Scientist: The surface this nanobody covers combines strands, helices and loops of a nucleotidyl transferase of the AbiEii/AbiGii toxin family, from an Actinomycetes bacterium.

The target is: MKTSIAGEPWEELFDLAVGLIDHVSLNSKVEWSFGGGTVLMFRLNHRRSKDIDIFIADQQLLGMFSPRLHDYVHALTASYSEEVQAIKLQFPMGEIDFIVAESLTQTPFEKSEVRGRPVMLETPAEIIAKKLWHRGHLATGRDLFDLAAVAAHDPALLRGAKISMQKNAETFLYQCRVRERVIRAQYEAIDTLDFHLSYEDSMELARSMLSPLISSQ

The starting binder is: QVQLQESGGGLVQAGGSLRLSCAASGTLDNIQLMGWYRQAPGKERELVAGIFGRSYPSYADSVKGRFTISRDNAKNTVYLQMNSLKPEDTAVYYCAVKLRNIRRAGVFYIYWGQGTQVTVSS

This is the structural model for those sequences.
């Protein structure tokens, strides 16, 4: 029997995102990759994830995805936010983020196929590296769950992320301690799939991966 | 392309033990999860215990501390040791192997055993 993550909100969001990329690609070369928690879901089936994170290389193309600047985007949604390095589009079923960010690991993505489209998918190392590098000071229950899931699946998958994780390894663990009630509530609310681990055991796994990086600084 | 051979079910009194085994053969590349689900009458099939990824055991909350899953990688066989059995553990237990499709992201193939009845009398 074949099982897929079909019929989920990410499918419609993905189609919208690549449709926008195709439109921009008519007159520009768009180098992009698909990353974030939804790609981890594709690789690990650890939790449900719906949001679409698109990483683009050229900051000058970011504005092409702005509803403020372009009717073809505005026609899809008027609910959005703009940041220096990101445009986030809101839809009833979830969010599409167009993000300008550098790759943090030596092997940041691999070629795959999503819904019949060839795509470059971020590796688990790159996804976790970005979470710790950019968001480690704002640790969430999902970030903890994702780190634990990758480590449980195969700790070797994190080898290429060590340098990037070092930046906020101590801060991440500190935030999990001082904000425990909030992070635990977020963690325990996760819609899990194949990965089931208590908050306590996930914290222990996270400490085992991150603590050595702190002492090596 | 994957075949599963289950054994070990039966009838047992509350507090007793059973050991299930499941041997897998065929093309077993990219195992995402190998383990056991159960289905009681009128309920949906639920994960009981599985080996996540390479070697990480994972358990449903209802069986933690009572059940132990293990895998013999050389034989591609998974075992479920069920101790301190309760009447609510009564169900058909299915061995399952879930394989990740490396070419098509988000696509998994799941293979099921025939199921074995576990009945726990009070």
């Amino acid at each position: 029997m074949k099982t897929s993550i079909a019929g989920e909100p990410w499918e419609e969001l993905f189609d919208l995102a690549v449709g926008l990329i195709d439109h921009v690609s008519l007159n520009s070369k768009v180098e992009w990759s698909f990353g974030g928690g939804t790609v981890l879901m594709f690789r690990l089936n650890h939790r449900r994830s719906k949001d679409i994170d698109i990483f683009i290389a050229d900051q000058q193309l970011l504005g092409m995805f702005s509803p403020r600047l372009h009717d073809y985007v505005h026609a899809l949604t008027a609910s959005y936010s703009e940041e220096v390095q990101a445009i986030k589009l809101q839809f009833p079923m979830g969010e599409i983020d167009f993000i300008v960010a550098e790759s943090l690991t030596q092997t940041p993505f691999e070629k795959s196929e999503v819904r019949g489209r060839p795509v470059m998918l971020e590796t688990p190392a790159e996804i976790i590296a970005k979470k710790l590098w950019h968001r480690g000071h704002l640790a969430t229950g999902r970030d903890l769950f994702d780190l634990a899931a990758v480590a449980a699946h195969d700790p070797a998958l994190l080898r290429g992320a060590k340098i990037s994780m070092q930046k906020n390894a101590e801060t991440f663990l500190y935030q999990c301690r001082v904000r425990e009630r909030v992070i635990r509530a977020q963690y325990e609310a996760i819609d899990t799939l194949d990965f089931h681990l208590s908050y306590e055991d996930s914290m222990e796994l996270a400490r085992s991966m991150l603590s050595p990086l702190i002492s090596s600084q | 392309q994957v075949q599963l051979q289950e054994s070990g079910g039966g009838l047992v009194q509350a507090g007793g033990s059973l050991r299930l085994s499941c041997a897998a053969s065929g093309t077993l590349d990219n195992i995402q999860l190998m383990g056991w689900y159960r289905q009681a009458p009128g309920k949906e099939r639920e994960l009981v215990a599985g080996i996540f990824g390479r070697s990480y055991p994972s358990y449903a909350d209802s069986v933690k501390g009572r059940f132990t899953i293990s895998r013999d990688n050389a034989k591609n066989t998974v075992y479920l040791q069920m101790n301190s059995l309760k009447p609510e553990d009564t169900a058909v237990y299915y061995c399952a192997v879930k394989l990740r499709n490396i070419r098509r992201a988000g696509v998994f193939y799941i293979y099921w055993g025939q199921g074995t009845q576990v009945t726990v009398s009070s």

How do they meet?

Colleague: All structures and outcomes here come from computation, not experiment. With each chain numbered sequentially, CDR3 runs along target Met1 to Ile5 and Glu113, CDR2 covers the area around target His153 and Phe195, and CDR1 reaches target Leu44. Each variant is compared with the best design so far, the reference.

Scientist: How does a variant with Arg104→Asn and Ile110→Met, both in CDR3, fare?

Colleague: It is predicted to fare about equally, so the reference stays. Asn104 removes a positive charge near target Lys2 but only grazes target Glu113, while Met110 loses the backbone hydrogen bond to target Met1. Gains and losses may cancel.

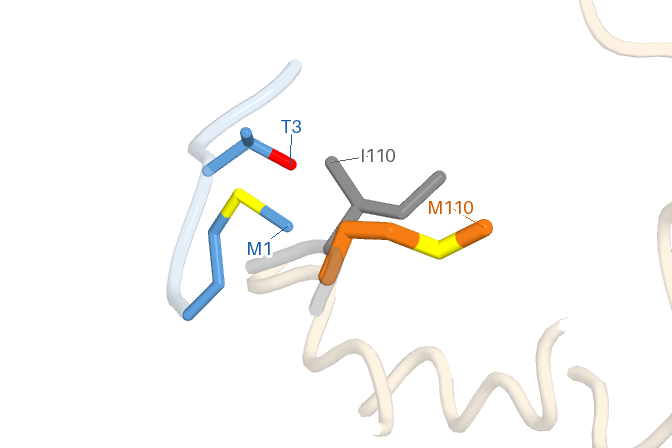
Ile110→Met beside target Met1 and Thr3, with the old side chain gray, the new one orange and target residues blue. In every panel, a dashed line is a polar contact in that particular model; the discussion ignores those that don't recur across predictions.

Scientist: Does Ile110→Tyr leave binding intact?

Colleague: No, it impairs predicted binding and is dropped. Tyrosine rests against target Thr3, giving up the packing and backbone bond with target Met1. The previous variant tolerates losing that bond, so the ring's bulk may matter.

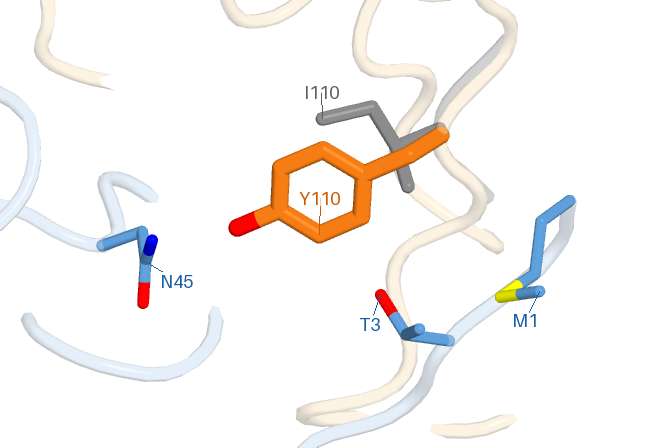
Ile110→Tyr with target Met1, Thr3 and Asn45.

Scientist: If Ser58→Asp in CDR2 is the only difference, does binding remain the same?

Colleague: No, it is expected to increase, and this becomes the reference. Aspartate keeps serine's hydrogen bond to the backbone of target His196, and also bonds to its side chain and packs against it. A carboxylate plausibly suits histidine, which can donate a hydrogen bond.

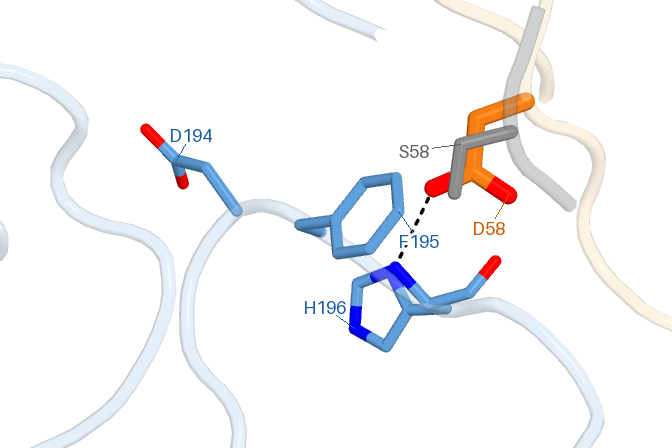
Ser58→Asp with target Asp194, Phe195 and His196.

Scientist: Do Gln32→Leu in CDR1 and Arg54→Pro in CDR2 impair binding?

Colleague: Yes, modelled binding is greatly impaired, and the pair is set aside. Leucine still touches target Leu44 but cannot make glutamine's hydrogen bonds to it and to target Asp194. Proline loses the salt bridge to target Asp154 and the backbone bond to target His153. Either substitution could be responsible.

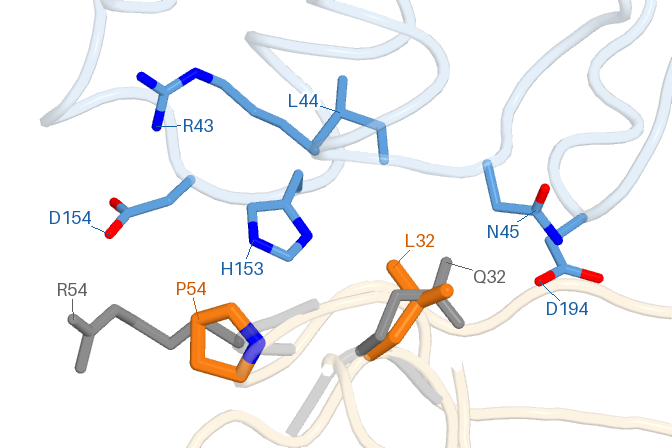
Gln32→Leu and Arg54→Pro with target Leu44, His153, Asp154 and Asp194.

Scientist: How do Phe52→Tyr and Asp58→Ala in CDR2, with Ala105→Val and Ile110→Glu in CDR3, change affinity?

Colleague: They lower predicted affinity, so the reference holds. Tyr52 and Glu110 add hydrogen bonds to target Leu44 and Thr3 respectively, but Ala58 gives up those to target His196, and Val105 loses the backbone pairing with target Glu113. This variant cannot separate their effects.

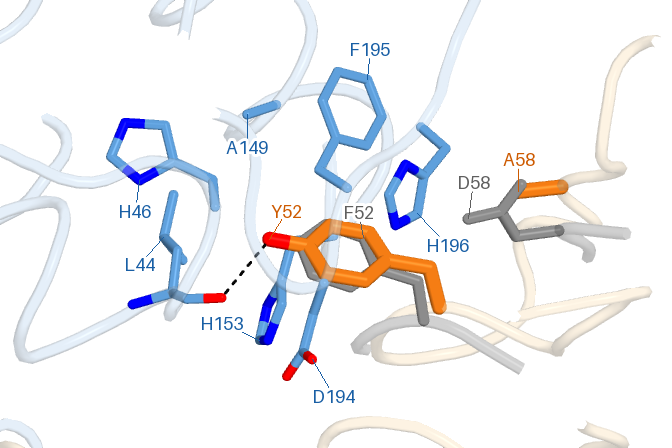
Phe52→Tyr and Asp58→Ala with target Leu44, His153 and His196.

Scientist: How does Ile110→Ser compare with the reference?

Colleague: It fares worse in the prediction and is not kept. Serine retains the backbone bond to target Met1 and trades packing on target Thr3 for a hydrogen bond, apparently a poor exchange here.

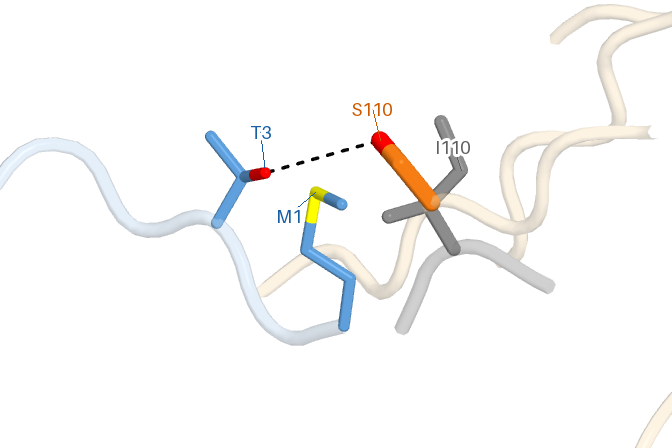
Ile110→Ser with target Met1 and Thr3.

Scientist: Does binding survive Arg54→Val combined with Lys98→Gln, Ile102→Trp and Arg104→Leu in CDR3?

Colleague: Predicted binding suffers badly, and the reference stays. The variant cannot be placed reliably, so its contacts are unknown. Binder Arg54 and Lys98 form salt bridges with target Asp154 and Asp194, and removing both charges may contribute.

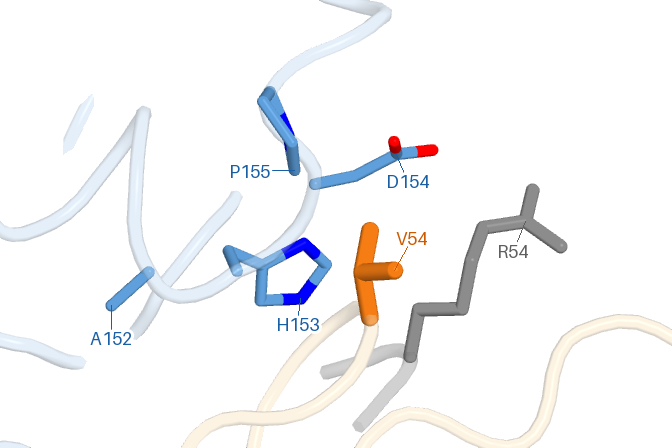
Arg54→Val, laid onto the reference's pose, with target His153 and Asp154.

Scientist: With only Phe52→Tyr and Asp58→Ala, does binding stay the same?

Colleague: No, computed binding increases, making this the reference. Tyrosine keeps most of the ring's packing, against target Ala152, His153, Asp194 and Phe195, and adds a hydrogen bond to the backbone of target Leu44. Ala58 lets go of target His196. The added hydroxyl may outweigh that loss, though neither substitution is isolated.

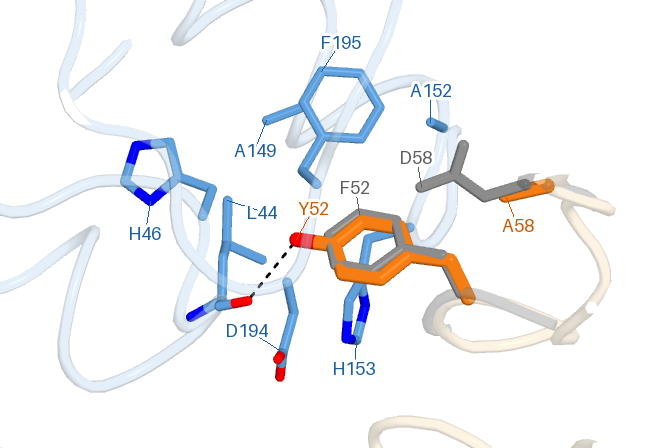
Phe52→Tyr and Asp58→Ala with target Leu44, Ala152, His153 and Phe195.

Scientist: Do Arg54→Pro and Ala105→Val impair binding?

Colleague: Yes, severely by prediction, so the reference is unchanged. No dependable pose emerges. The original residues make backbone bonds to target His153 and Glu113, so two loops may be disturbed at once.

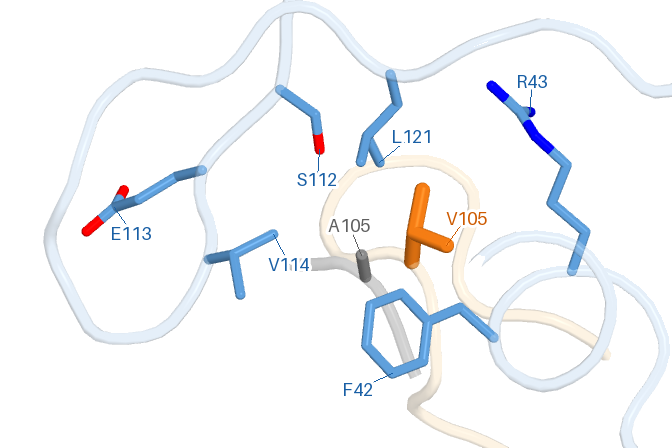
Ala105→Val with target Phe42, Arg43, Glu113 and Leu121.

Scientist: How does Ala105→Val alone change affinity?

Colleague: It sharply lowers expected affinity and is discarded. Valine still meets target Phe42 and reaches target Leu121, but its backbone bonds to target Ser112 and Glu113 vanish, as does binder Arg103's bond to the latter. The branched side chain probably pushes the loop off that strand.

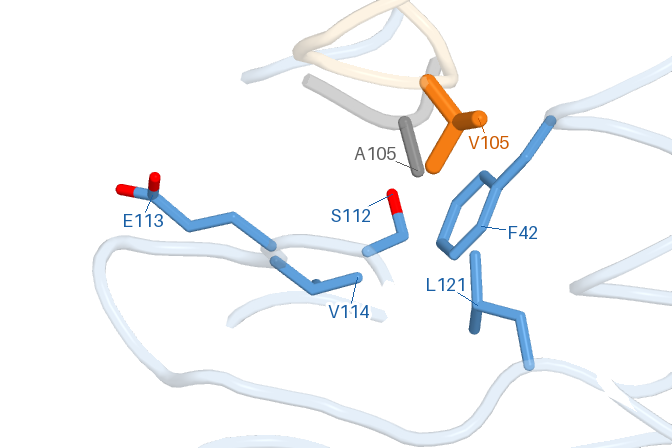
Ala105→Val with target Phe42, Ser112, Glu113 and Leu121.

Scientist: How does a variant with Tyr52→Asn and Tyr56→Arg in CDR2, plus Gly106→Trp and Phe108→Ile in CDR3, fare?

Colleague: It is predicted to fare far worse, and the reference stands. Without a trustworthy pose, only the old contacts offer clues. The variant removes aromatic rings, including Tyr56's against target Ala152, Leu197 and Leu205, and adds bulk where glycine pairs with the backbone of target Ile5.

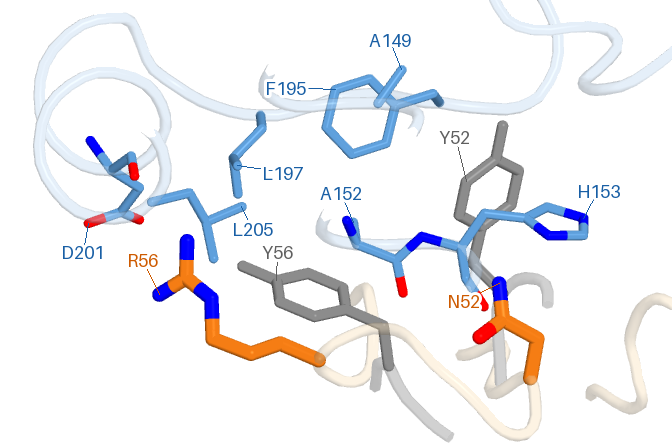
Tyr52→Asn and Tyr56→Arg, laid onto the reference's pose, with target Ala152, Phe195, Leu197 and Leu205.

Scientist: Do Gln32→Leu, Arg54→Pro, Leu99→Arg and Ile110→Ser leave binding intact?

Colleague: Yes, they improve predicted binding, and all four enter the reference. Leu32 replaces hydrogen bonds with packing on target Leu44 and His153. Pro54 only brushes that histidine, Ser110 keeps the backbone bond to target Met1, and CDR3 position 99 has no lasting contact before or after. Meanwhile, binder Tyr52 switches its hydrogen bonding to the backbones of target Asp194 and His196, and binder framework Leu47 settles against the latter. Three of these substitutions appear in earlier losing variants, so the gain may depend on Tyr52, Ala58 or Arg99 being present.

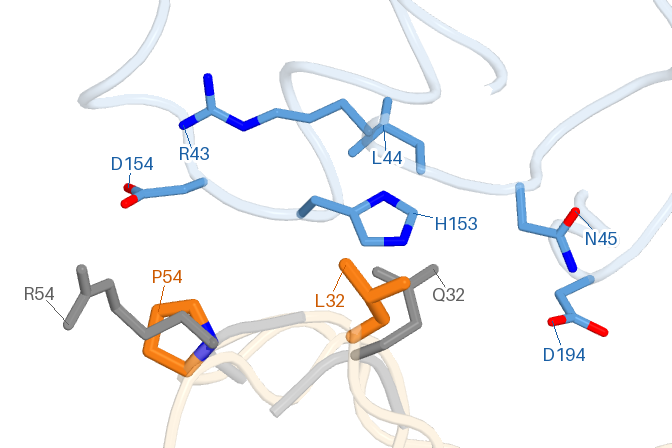
Gln32→Leu and Arg54→Pro with target Leu44, His153 and Asp194.

Scientist: With Leu33→Tyr in CDR1, Tyr52→Thr, Tyr56→Phe and Gly106→Asp, does binding remain the same?

Colleague: No, modelled binding falls steeply, so none is kept. Contacts at binder positions 33 and 56 hardly change. Thr52 retains only packing on target His153, while Asp106 loses the backbone bonds to target Ile5 and Phe42 and puts a charge against the target's hydrophobic Trp10 and Val114. Those two are the likelier causes.

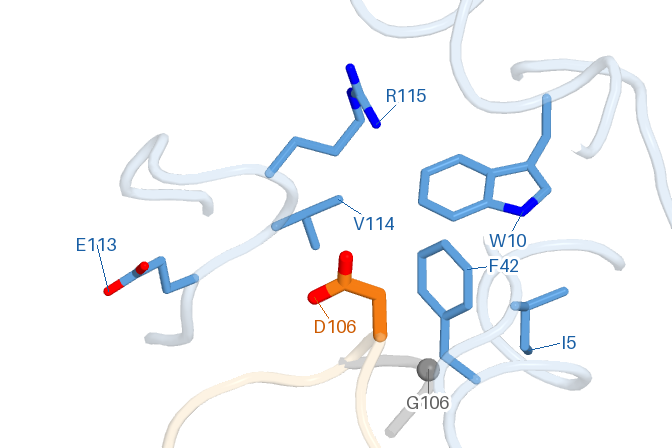
Gly106→Asp with target Ile5, Trp10, Phe42 and Val114.

Scientist: Do Leu32→Tyr and Phe108→Leu impair binding?

Colleague: No, predicted binding is about the same, and the reference stays. Leu108 loses packing on target Phe42, Arg43 and Leu44 and the backbone bond to target Thr3. Tyr32 gains hydrogen bonds to target His153 and Asp194, which may compensate.

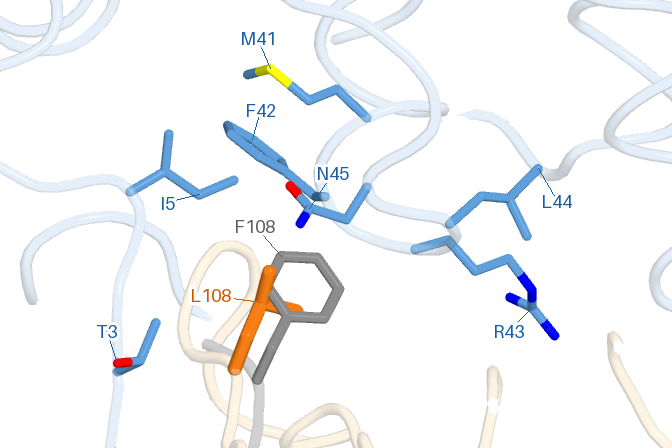
Phe108→Leu with target Thr3, Ile5, Phe42 and Asn45.

Scientist: How does Leu32→Glu change affinity?

Colleague: It lowers computed affinity and is dropped. Glutamate gains a salt bridge with target Arg43 but loses the packing on target Leu44, and binder Gly106 loses its bond to target Ile5. The charge pair apparently does not repay those losses.

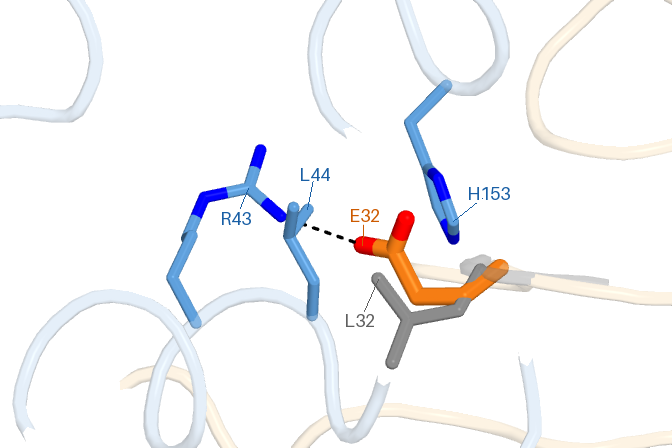
Leu32→Glu with target Arg43, Leu44 and His153.

Scientist: Which design is best overall?

Colleague: The one carrying Gln32→Leu, Phe52→Tyr, Arg54→Pro, Ser58→Ala, Leu99→Arg and Ile110→Ser. It is predicted to bind far better than the start, with a confidently modelled interface.

Its sequence is: QVQLQESGGGLVQAGGSLRLSCAASGTLDNILLMGWYRQAPGKERELVAGIYGPSYPAYADSVKGRFTISRDNAKNTVYLQMNSLKPEDTAVYYCAVKRRNIRRAGVFYSYWGQGTQVTVSS

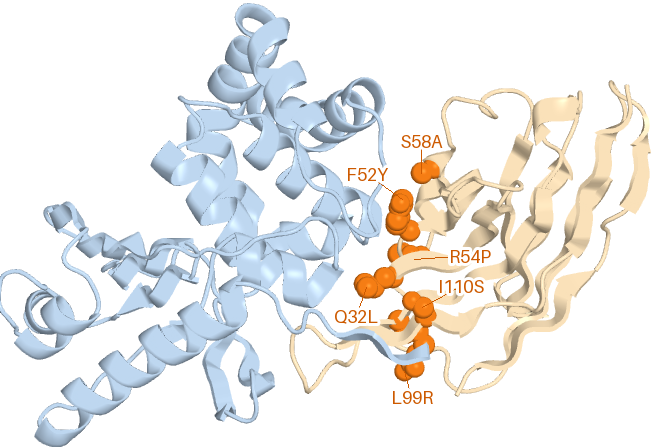
The final complex, with the target pale blue, the binder pale orange and side chains that differ from the start as orange spheres.

Scientist: What does this target want from a binder?

Colleague: The predictions favor a CDR3 that pairs backbone to backbone with the target's strands, with small Ala105 and probably Gly106 allowing a close approach. Binder Phe108 adds packing, and Lys98 pairs with target Asp194. In CDR2 they favor Tyr52, which both packs and hydrogen-bonds, and probably an aromatic ring at 56. Binder position 32 accepts leucine, or tyrosine alongside Leu108, while Leu32, Pro54 and Ser110 succeed only within a combination. The predictions argue against valine at 105 and glutamate at 32 and, less certainly, against bulk or charge at 106 and small polar residues at 52.